# Side-chain replacements in a nanobody against YtxJ

The target is the bacterial bacillithiol system redox-active protein YtxJ.

Target sequence: MGLFSRNKSKPEAKPIKVWNELSSIEQLNELVVAAQDKPVVIFKHSTRCGISSMAWNSFRNNWTSEDTLADVYVLDLLNHRDVSNEITEVTGVYHQSPQAIVLKGAEVIYEATHSGIDARQIESILRKR

Starting nanobody, numbered sequentially along the chain: QVKLEESGGGLVQAGRSLRLSCAASEHIDSLSAMGWFRQAPGKERESVAVIDIRTGSTSYADSVKGRFTISRDNAKKTLYLQMNSLKPEDTAVYYCAAQPYEDPDLDSWGQGTQVTVSS

Backbone model:
């Protein structure tokens, strides 16, 4: 039973977004390949860090785009440090937490940290590229 | 590893202002971010304001936007929270937090300072 799809018939309720989880190096490799066709947003989040939680909540509240604009993934840094390290190797972007990285093809087209992460700016960049 | 010590809390009447300070044991430039958090009795700790040290960009909780301002003084190794138009709902223990640049996955916390806003 899909918990959230059945509530779409209630027009006054905002749909609950379920975010994709990034949890393995194999998955990251697939996402890098998929980024050739469709942009991928990776949000690196430390679940025990209050600063990271504030940024993640702000990102979720401000991201309104349909899934067709980009695939959005959240990485739980504390449980998947191997994946976090591999992102640095693949992208060349020095690790920070929280950090948002946007891939299109082999290119990092956006990177920001902490209060600099801006979901509306990411959406704007993706719509113009 | 960074030590943080909050000060400036106290009892204040609603509608008045208070400025909190957080003294850091290291130069702020060695940190990636700092922030203020608060915990009211019987509630979970919540974020109030965060500043990205490298860029200076700031974020605020909706409940404090327009009333609270986060700022810093690098020479004094001090983070500030200017709290204007205080409400009884702002009553809480306020905590300073920092992320070291070299190990940003976890933050360091101060001991907290009590702010009590009376009607």

All structures and binding effects described here are predicted by computation rather than measured.

## D52S

The nanobody's D52, in CDR2, hydrogen-bonds to target T113 and H114, packs against H114 and makes a backbone hydrogen bond to S115. Carrying D52S, the binder is predicted to underperform the starting design, which remains the current lead. No reliable pose emerges. Serine is shorter and uncharged, and probably cannot bridge T113 and H114 as the carboxylate does.

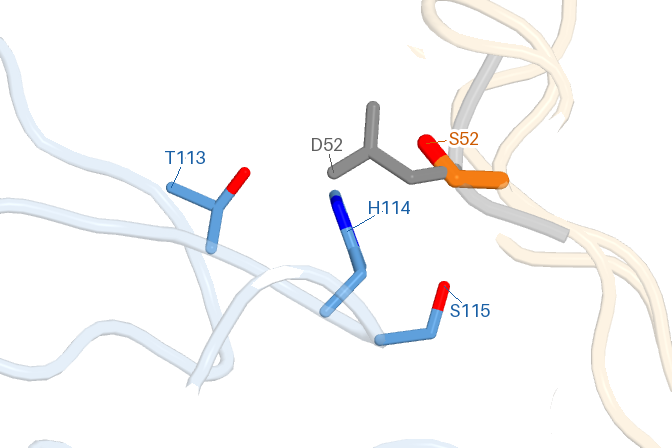
D52S beside target T113, H114 and S115, with the old side chain in gray, the new one in orange and target residues in blue. Dashes in these pictures mark polar contacts in a single prediction; the description keeps to bonds found in a majority of the models.

## D52E

Glutamate at the same position keeps the charge that faces target T113 and H114 but extends it by one carbon. The D52E variant is predicted to bind worse and is dropped. It too lacks a dependable pose, suggesting that the site needs aspartate's particular reach as well as its chemistry.

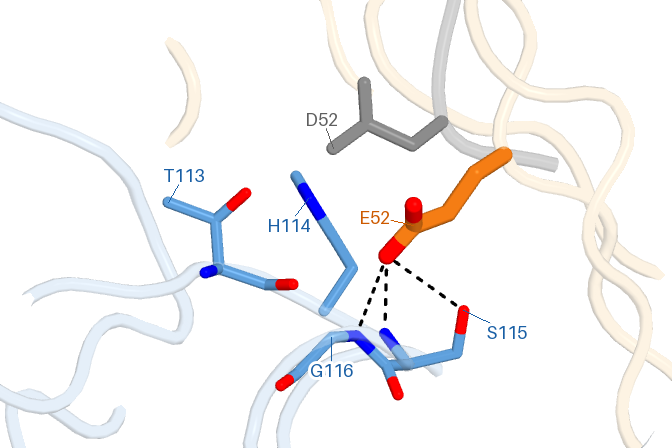
D52E with target T113, H114, S115 and G116.

## S32N

In CDR1, S32 only grazes target Q96 and H114. The computed effect of S32N is unfavorable. The complex cannot be modeled with confidence, perhaps because the larger amide crowds the space beside these residues.

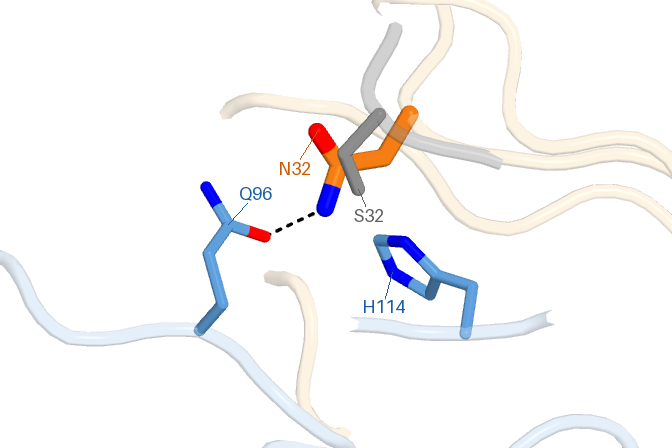
S32N with target Q96 and H114.

## L106Y

The CDR3 residue L106 rests against target L78. Replacing it with tyrosine yields a binder predicted to be about as tight as the current lead, which is retained. The pose shifts, leaving Y106 brushing target S46, R48 and C49. Binder F37 and R45 gain packing on target M54, as does V50 on H114, while A33, F37 and S47 lose their respective contacts with target I51, G50 and M54. These exchanges appear to cancel.

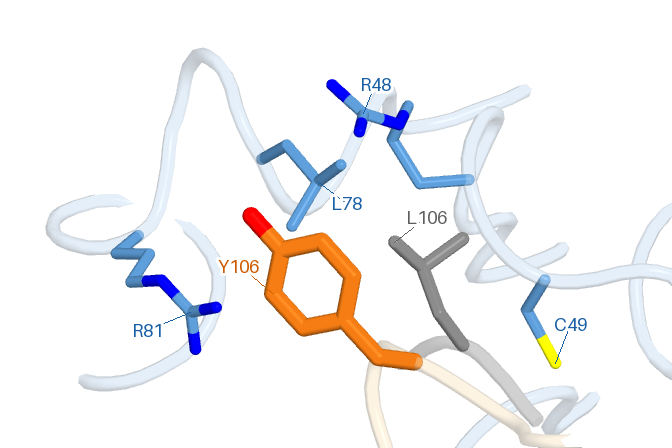
L106Y with target R48, C49, L78 and R81, the old binder being laid onto the new pose.

## D107E

Also in CDR3, D107 packs against target C49 and hydrogen-bonds to the backbone of G50. With D107E in place, the binder is expected to bind far better, and it becomes the current lead. E107 keeps both contacts and adds a hydrogen bond to the backbone of target I51. G50 and I51 begin a helix, where backbone NH groups typically lack partners, and the longer side chain probably lets the carboxylate cap both.

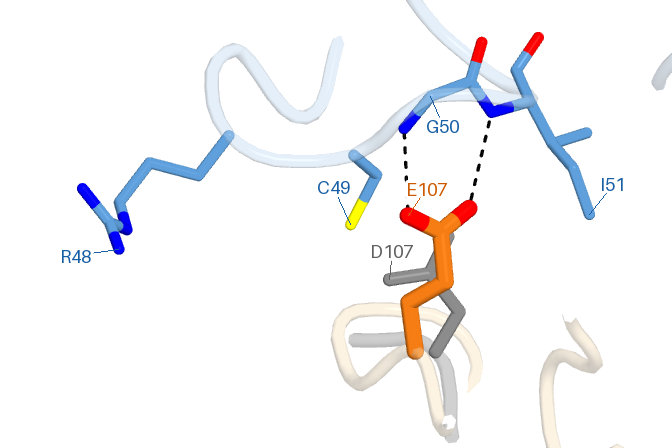
D107E with target R48, C49, G50 and I51.

## S32T

Threonine adds a methyl group to binder S32, which still lies at the fringe of target Q96 and H114. The modeled complex suggests that S32T loosens binding, so serine stays. T32 touches the same residues just as lightly. Binder D105 gains hydrogen bonds to target S46 and S97, while P104 loses its packing on Q96. These changes do not clearly explain the result, although both replacements at 32 are consistent with limited room.

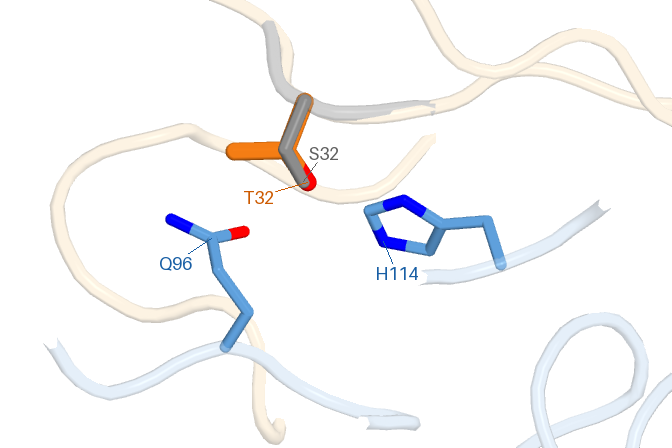
S32T with target Q96 and H114.

## S59R

The CDR2 residue S59 packs against target S115. The binder carrying S59R roughly matches the current lead in predicted binding, and the replacement is not adopted. Arginine packs on target M54, S58 and S115, and hydrogen-bonds to S58 and to the backbones of H114, S115 and I117. The cost of ordering and desolvating a long, charged side chain may offset these additions.

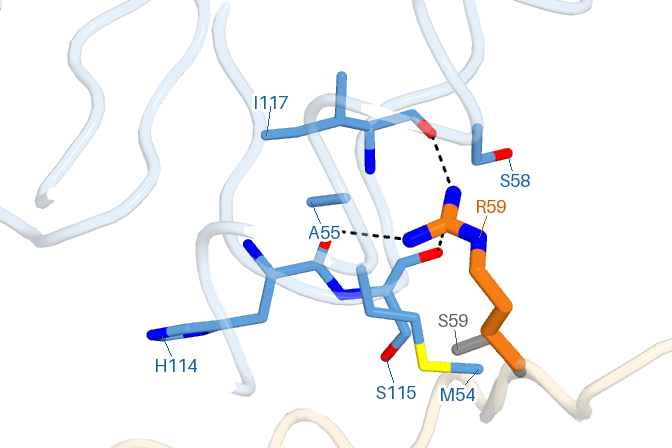
S59R with target M54, A55, S58, H114, S115 and I117.

## S57P

In the current lead, S57 of CDR2 makes a backbone hydrogen bond to target S115 and also bonds to the backbone of G116. The S57P variant is predicted to bind better and is kept as the new lead. Proline preserves the S115 bond and trades the bond to G116 for packing, while binder Y101 gains a backbone hydrogen bond to target Q96. The serine hydroxyl seems dispensable, though the gain may arise partly away from position 57.

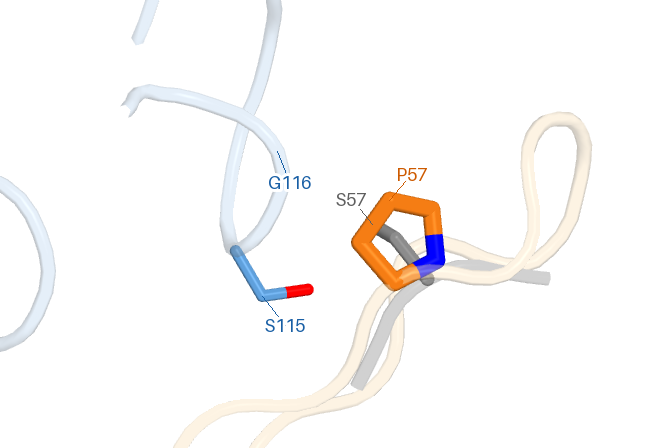
S57P with target S115 and G116.

## I28L/P57A/Q99N/P100S

Binder I28 in CDR1 and P100 in CDR3 have no lasting target contacts, while P57 meets target S115 and G116. Q99, in CDR3, packs on target I51 and hydrogen-bonds to H114 and the backbone of S97. The combined effect on predicted binding is essentially null, and the lead stands.

L28 and S100 make no steady contact either. A57 keeps the S115 bond without the G116 packing, N99 loses only the H114 bond, and binder D105 gains a hydrogen bond to target S46. The lost contacts may be minor, or compensated within the set.

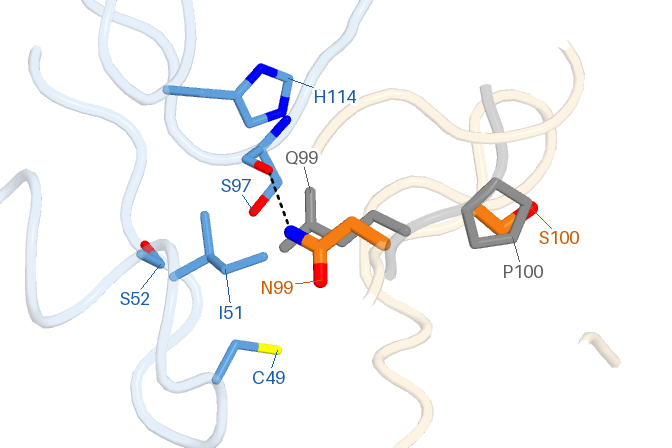
Q99N and P100S with target C49, I51, S52, S97 and H114.

## T58A

The binder's T58, in CDR2, makes only glancing contact with target S115. Trimming it to alanine gives a binder predicted to be looser than the current lead, so threonine is retained. A58 touches S115 just as lightly, leaving the loss unexplained by contacts. A β-branched residue may help support the nanobody's own strand here.

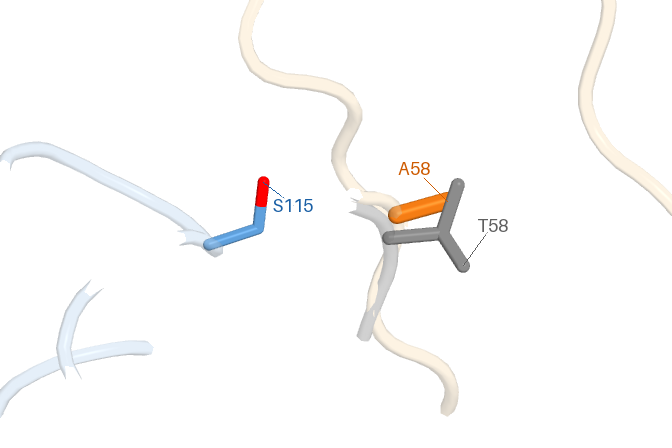
T58A with target S115.

## A33I

In CDR1, A33 packs against both target I51 and H114. With A33I, the binder is expected to bind far worse, and the design is set aside. No credible pose is found. Alanine's methyl group probably fills the available space, so that isoleucine would force the surfaces apart.

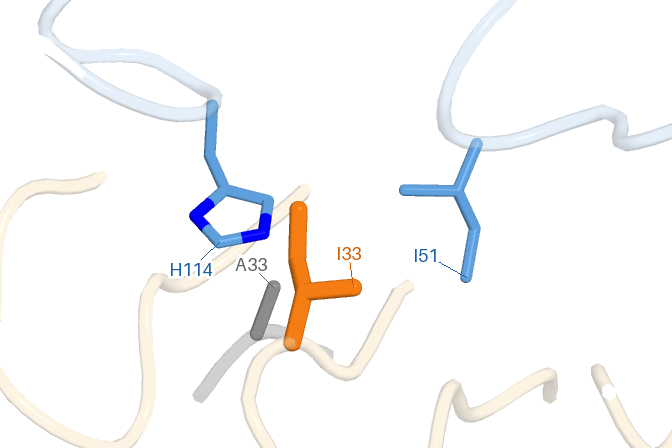
A33I with target I51 and H114.

## P57I

Binder P57 holds the backbone bond to target S115 and lies against G116. Modeling suggests that P57I leaves binding about unchanged, and proline stays. Isoleucine reproduces both contacts, which implies that proline's rigid ring is not essential.

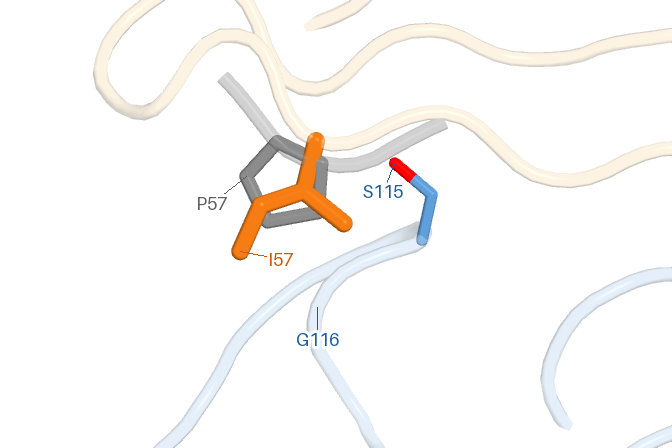
P57I with target S115 and G116.

## D29S/P57S/Q99I/P100G

Binder D29 in CDR1 and P100 have no persistent target partner. P57 contacts target S115 and G116, and Q99 contacts target I51, S97 and H114. Carrying all four replacements, the binder is predicted to perform on a par with the current lead, which is kept.

S29 and G100 form no steady contacts, and S57 hydrogen-bonds to the S115 backbone but loses the G116 packing. I99 retains packing on target I51 while giving up both of glutamine's hydrogen bonds. Binder S32 now bonds to H114, possibly making up part of that loss.

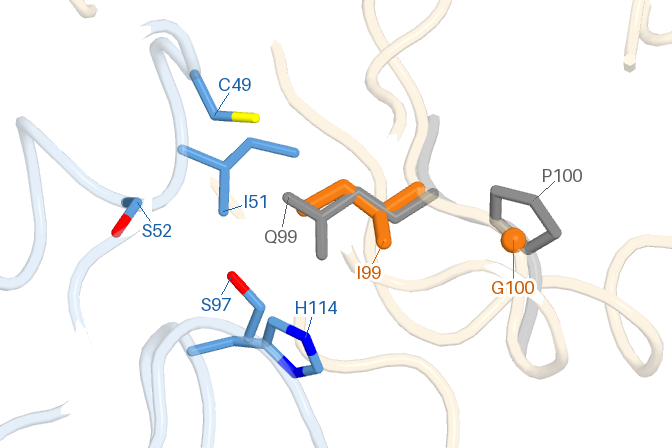
Q99I and P100G with target C49, I51, S52, S97 and H114.

## P57A/T58V/Q99I/L106F

Here binder P57 and T58 lie by target S115, Q99 spans target I51, S97 and H114, and L106 no longer has a steady contact. This variant is predicted to bind better, and all four replacements pass into the new lead.

A57 keeps the backbone bond to S115, V58 still skims that residue, and F106 finds no stable partner. I99 lacks glutamine's hydrogen bonds but packs on both target C49 and I51. Binder S32 gains a hydrogen bond to H114, and V50 a backbone bond to S115. Nonpolar packing at 99 and retained β-branching at 58 may help, but no replacement can be credited alone, and Q99I brought no net gain in the preceding combination.

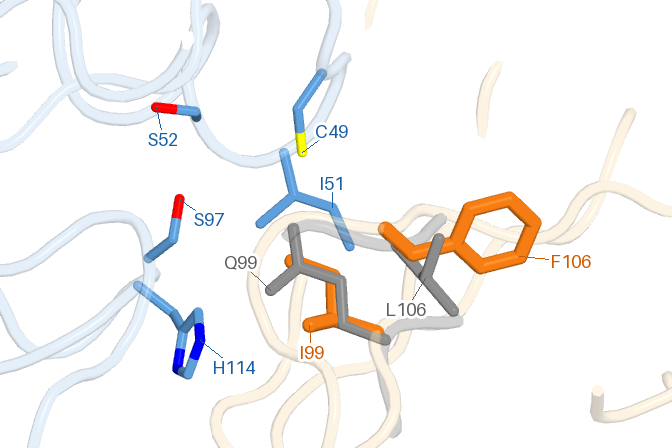
Q99I and L106F with target C49, I51, S52, S97 and H114.

## V50I/Y101W/D105I/E107Y

In CDR2, V50 packs on target I51, M54 and S115. In CDR3, Y101 lies against target Y94 and Q96, D105 forms a salt bridge with R81 and contacts L78 and H95, and E107 bonds to the G50 and I51 backbone. The computed effect of replacing all four is strongly unfavorable, and the lead is unchanged.

The design has no trustworthy pose. Removing both carboxylates would forfeit the salt bridge and the helix cap, while bulk at 50 and 101 could add crowding. The individual contributions cannot be separated.

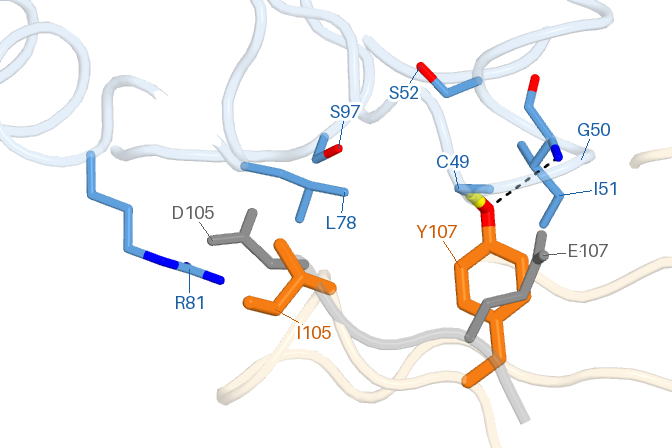
D105I and E107Y with target C49, G50, I51, S52, L78, R81 and S97.

## I51V

The nanobody's own I51, in CDR2, has only marginal contact with target S115. Shortening it to valine gives a binder expected to be about as tight as the current lead, and isoleucine is retained. V51 is equally peripheral, so the missing carbon probably matters little to the interface.

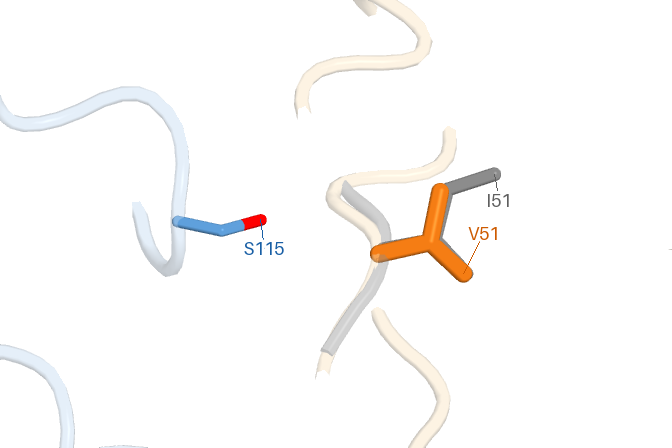
Binder replacement I51V with target S115.

## S32N/A33H/Y101W/P104H

Binder S32 now hydrogen-bonds to target Q96 and H114, and A33 packs on target I51 and H114. In CDR3, Y101 covers target Y94 and Q96, and P104 covers H95 and Q96. With these four replacements, predicted binding is far worse, and none is carried forward.

No pose is assigned with confidence. Every replacement adds bulk, and the single replacements at 32 and 33 already suggest crowding there. Y101W appears in two unfavorable combinations but is never tested alone.

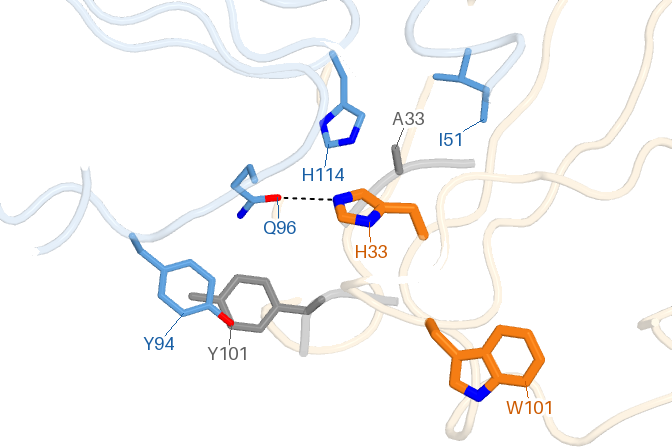
A33H and Y101W with target I51, Y94, Q96 and H114.

## A57Y

Binder A57 engages the target only through its backbone hydrogen bond to S115. The modeled complex indicates that A57Y makes little difference to binding, so alanine stays. Tyrosine keeps that bond and packs on G116, while binder S32 loses its bond to H114 and I99 its packing on C49. The S115 bond survives every residue tried at 57, which probably accounts for this position's tolerance.

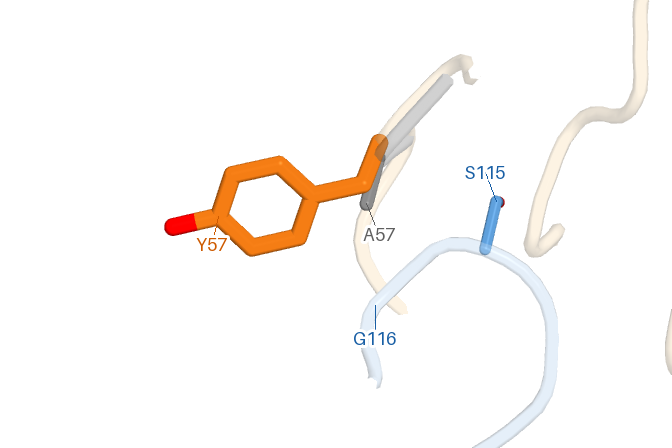
A57Y with target S115 and G116.

## The resulting design and what the target favors

The best design overall carries S57A/T58V/Q99I/L106F/D107E. It has a confidently modeled interface and is predicted to bind far better than the starting nanobody.

Final sequence: QVKLEESGGGLVQAGRSLRLSCAASEHIDSLSAMGWFRQAPGKERESVAVIDIRTGAVSYADSVKGRFTISRDNAKKTLYLQMNSLKPEDTAVYYCAAIPYEDPDFESWGQGTQVTVSS

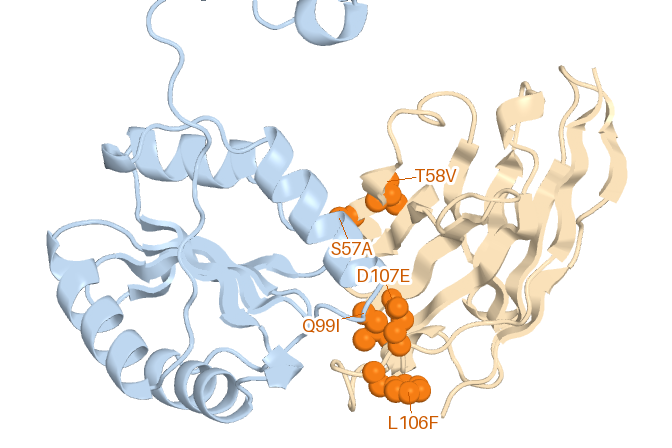
The whole final complex, with the target in pale blue, the binder in pale orange and side chains that differ from the start as orange spheres.

The predictions favor acidic side chains of well-matched length. Glutamate at binder position 107 reaches the backbone of target G50 and I51 and gives the largest predicted gain from a single replacement. Aspartate at 52 suits target T113 and H114 better than either serine or glutamate. D105 pairs with target R81, although it is never varied alone.

Between these anchors, the modeled interface places binder A33, F37, V50 and I99 around target I51, with S47 and V50 against M54, and Y101 and P104 over the loop from Y94 to Q96. Small residues are preferred at binder positions 32 and 33, serine and alanine respectively, and a β-branched residue appears useful at 58. Position 57 accepts varied side chains while its backbone holds target S115, and the extra contacts of arginine at 59 bring no predicted benefit. The predictions argue against enlarging 32 or 33, altering D52, trimming 58 to alanine, or removing both CDR3 anchoring carboxylates while adding bulk nearby.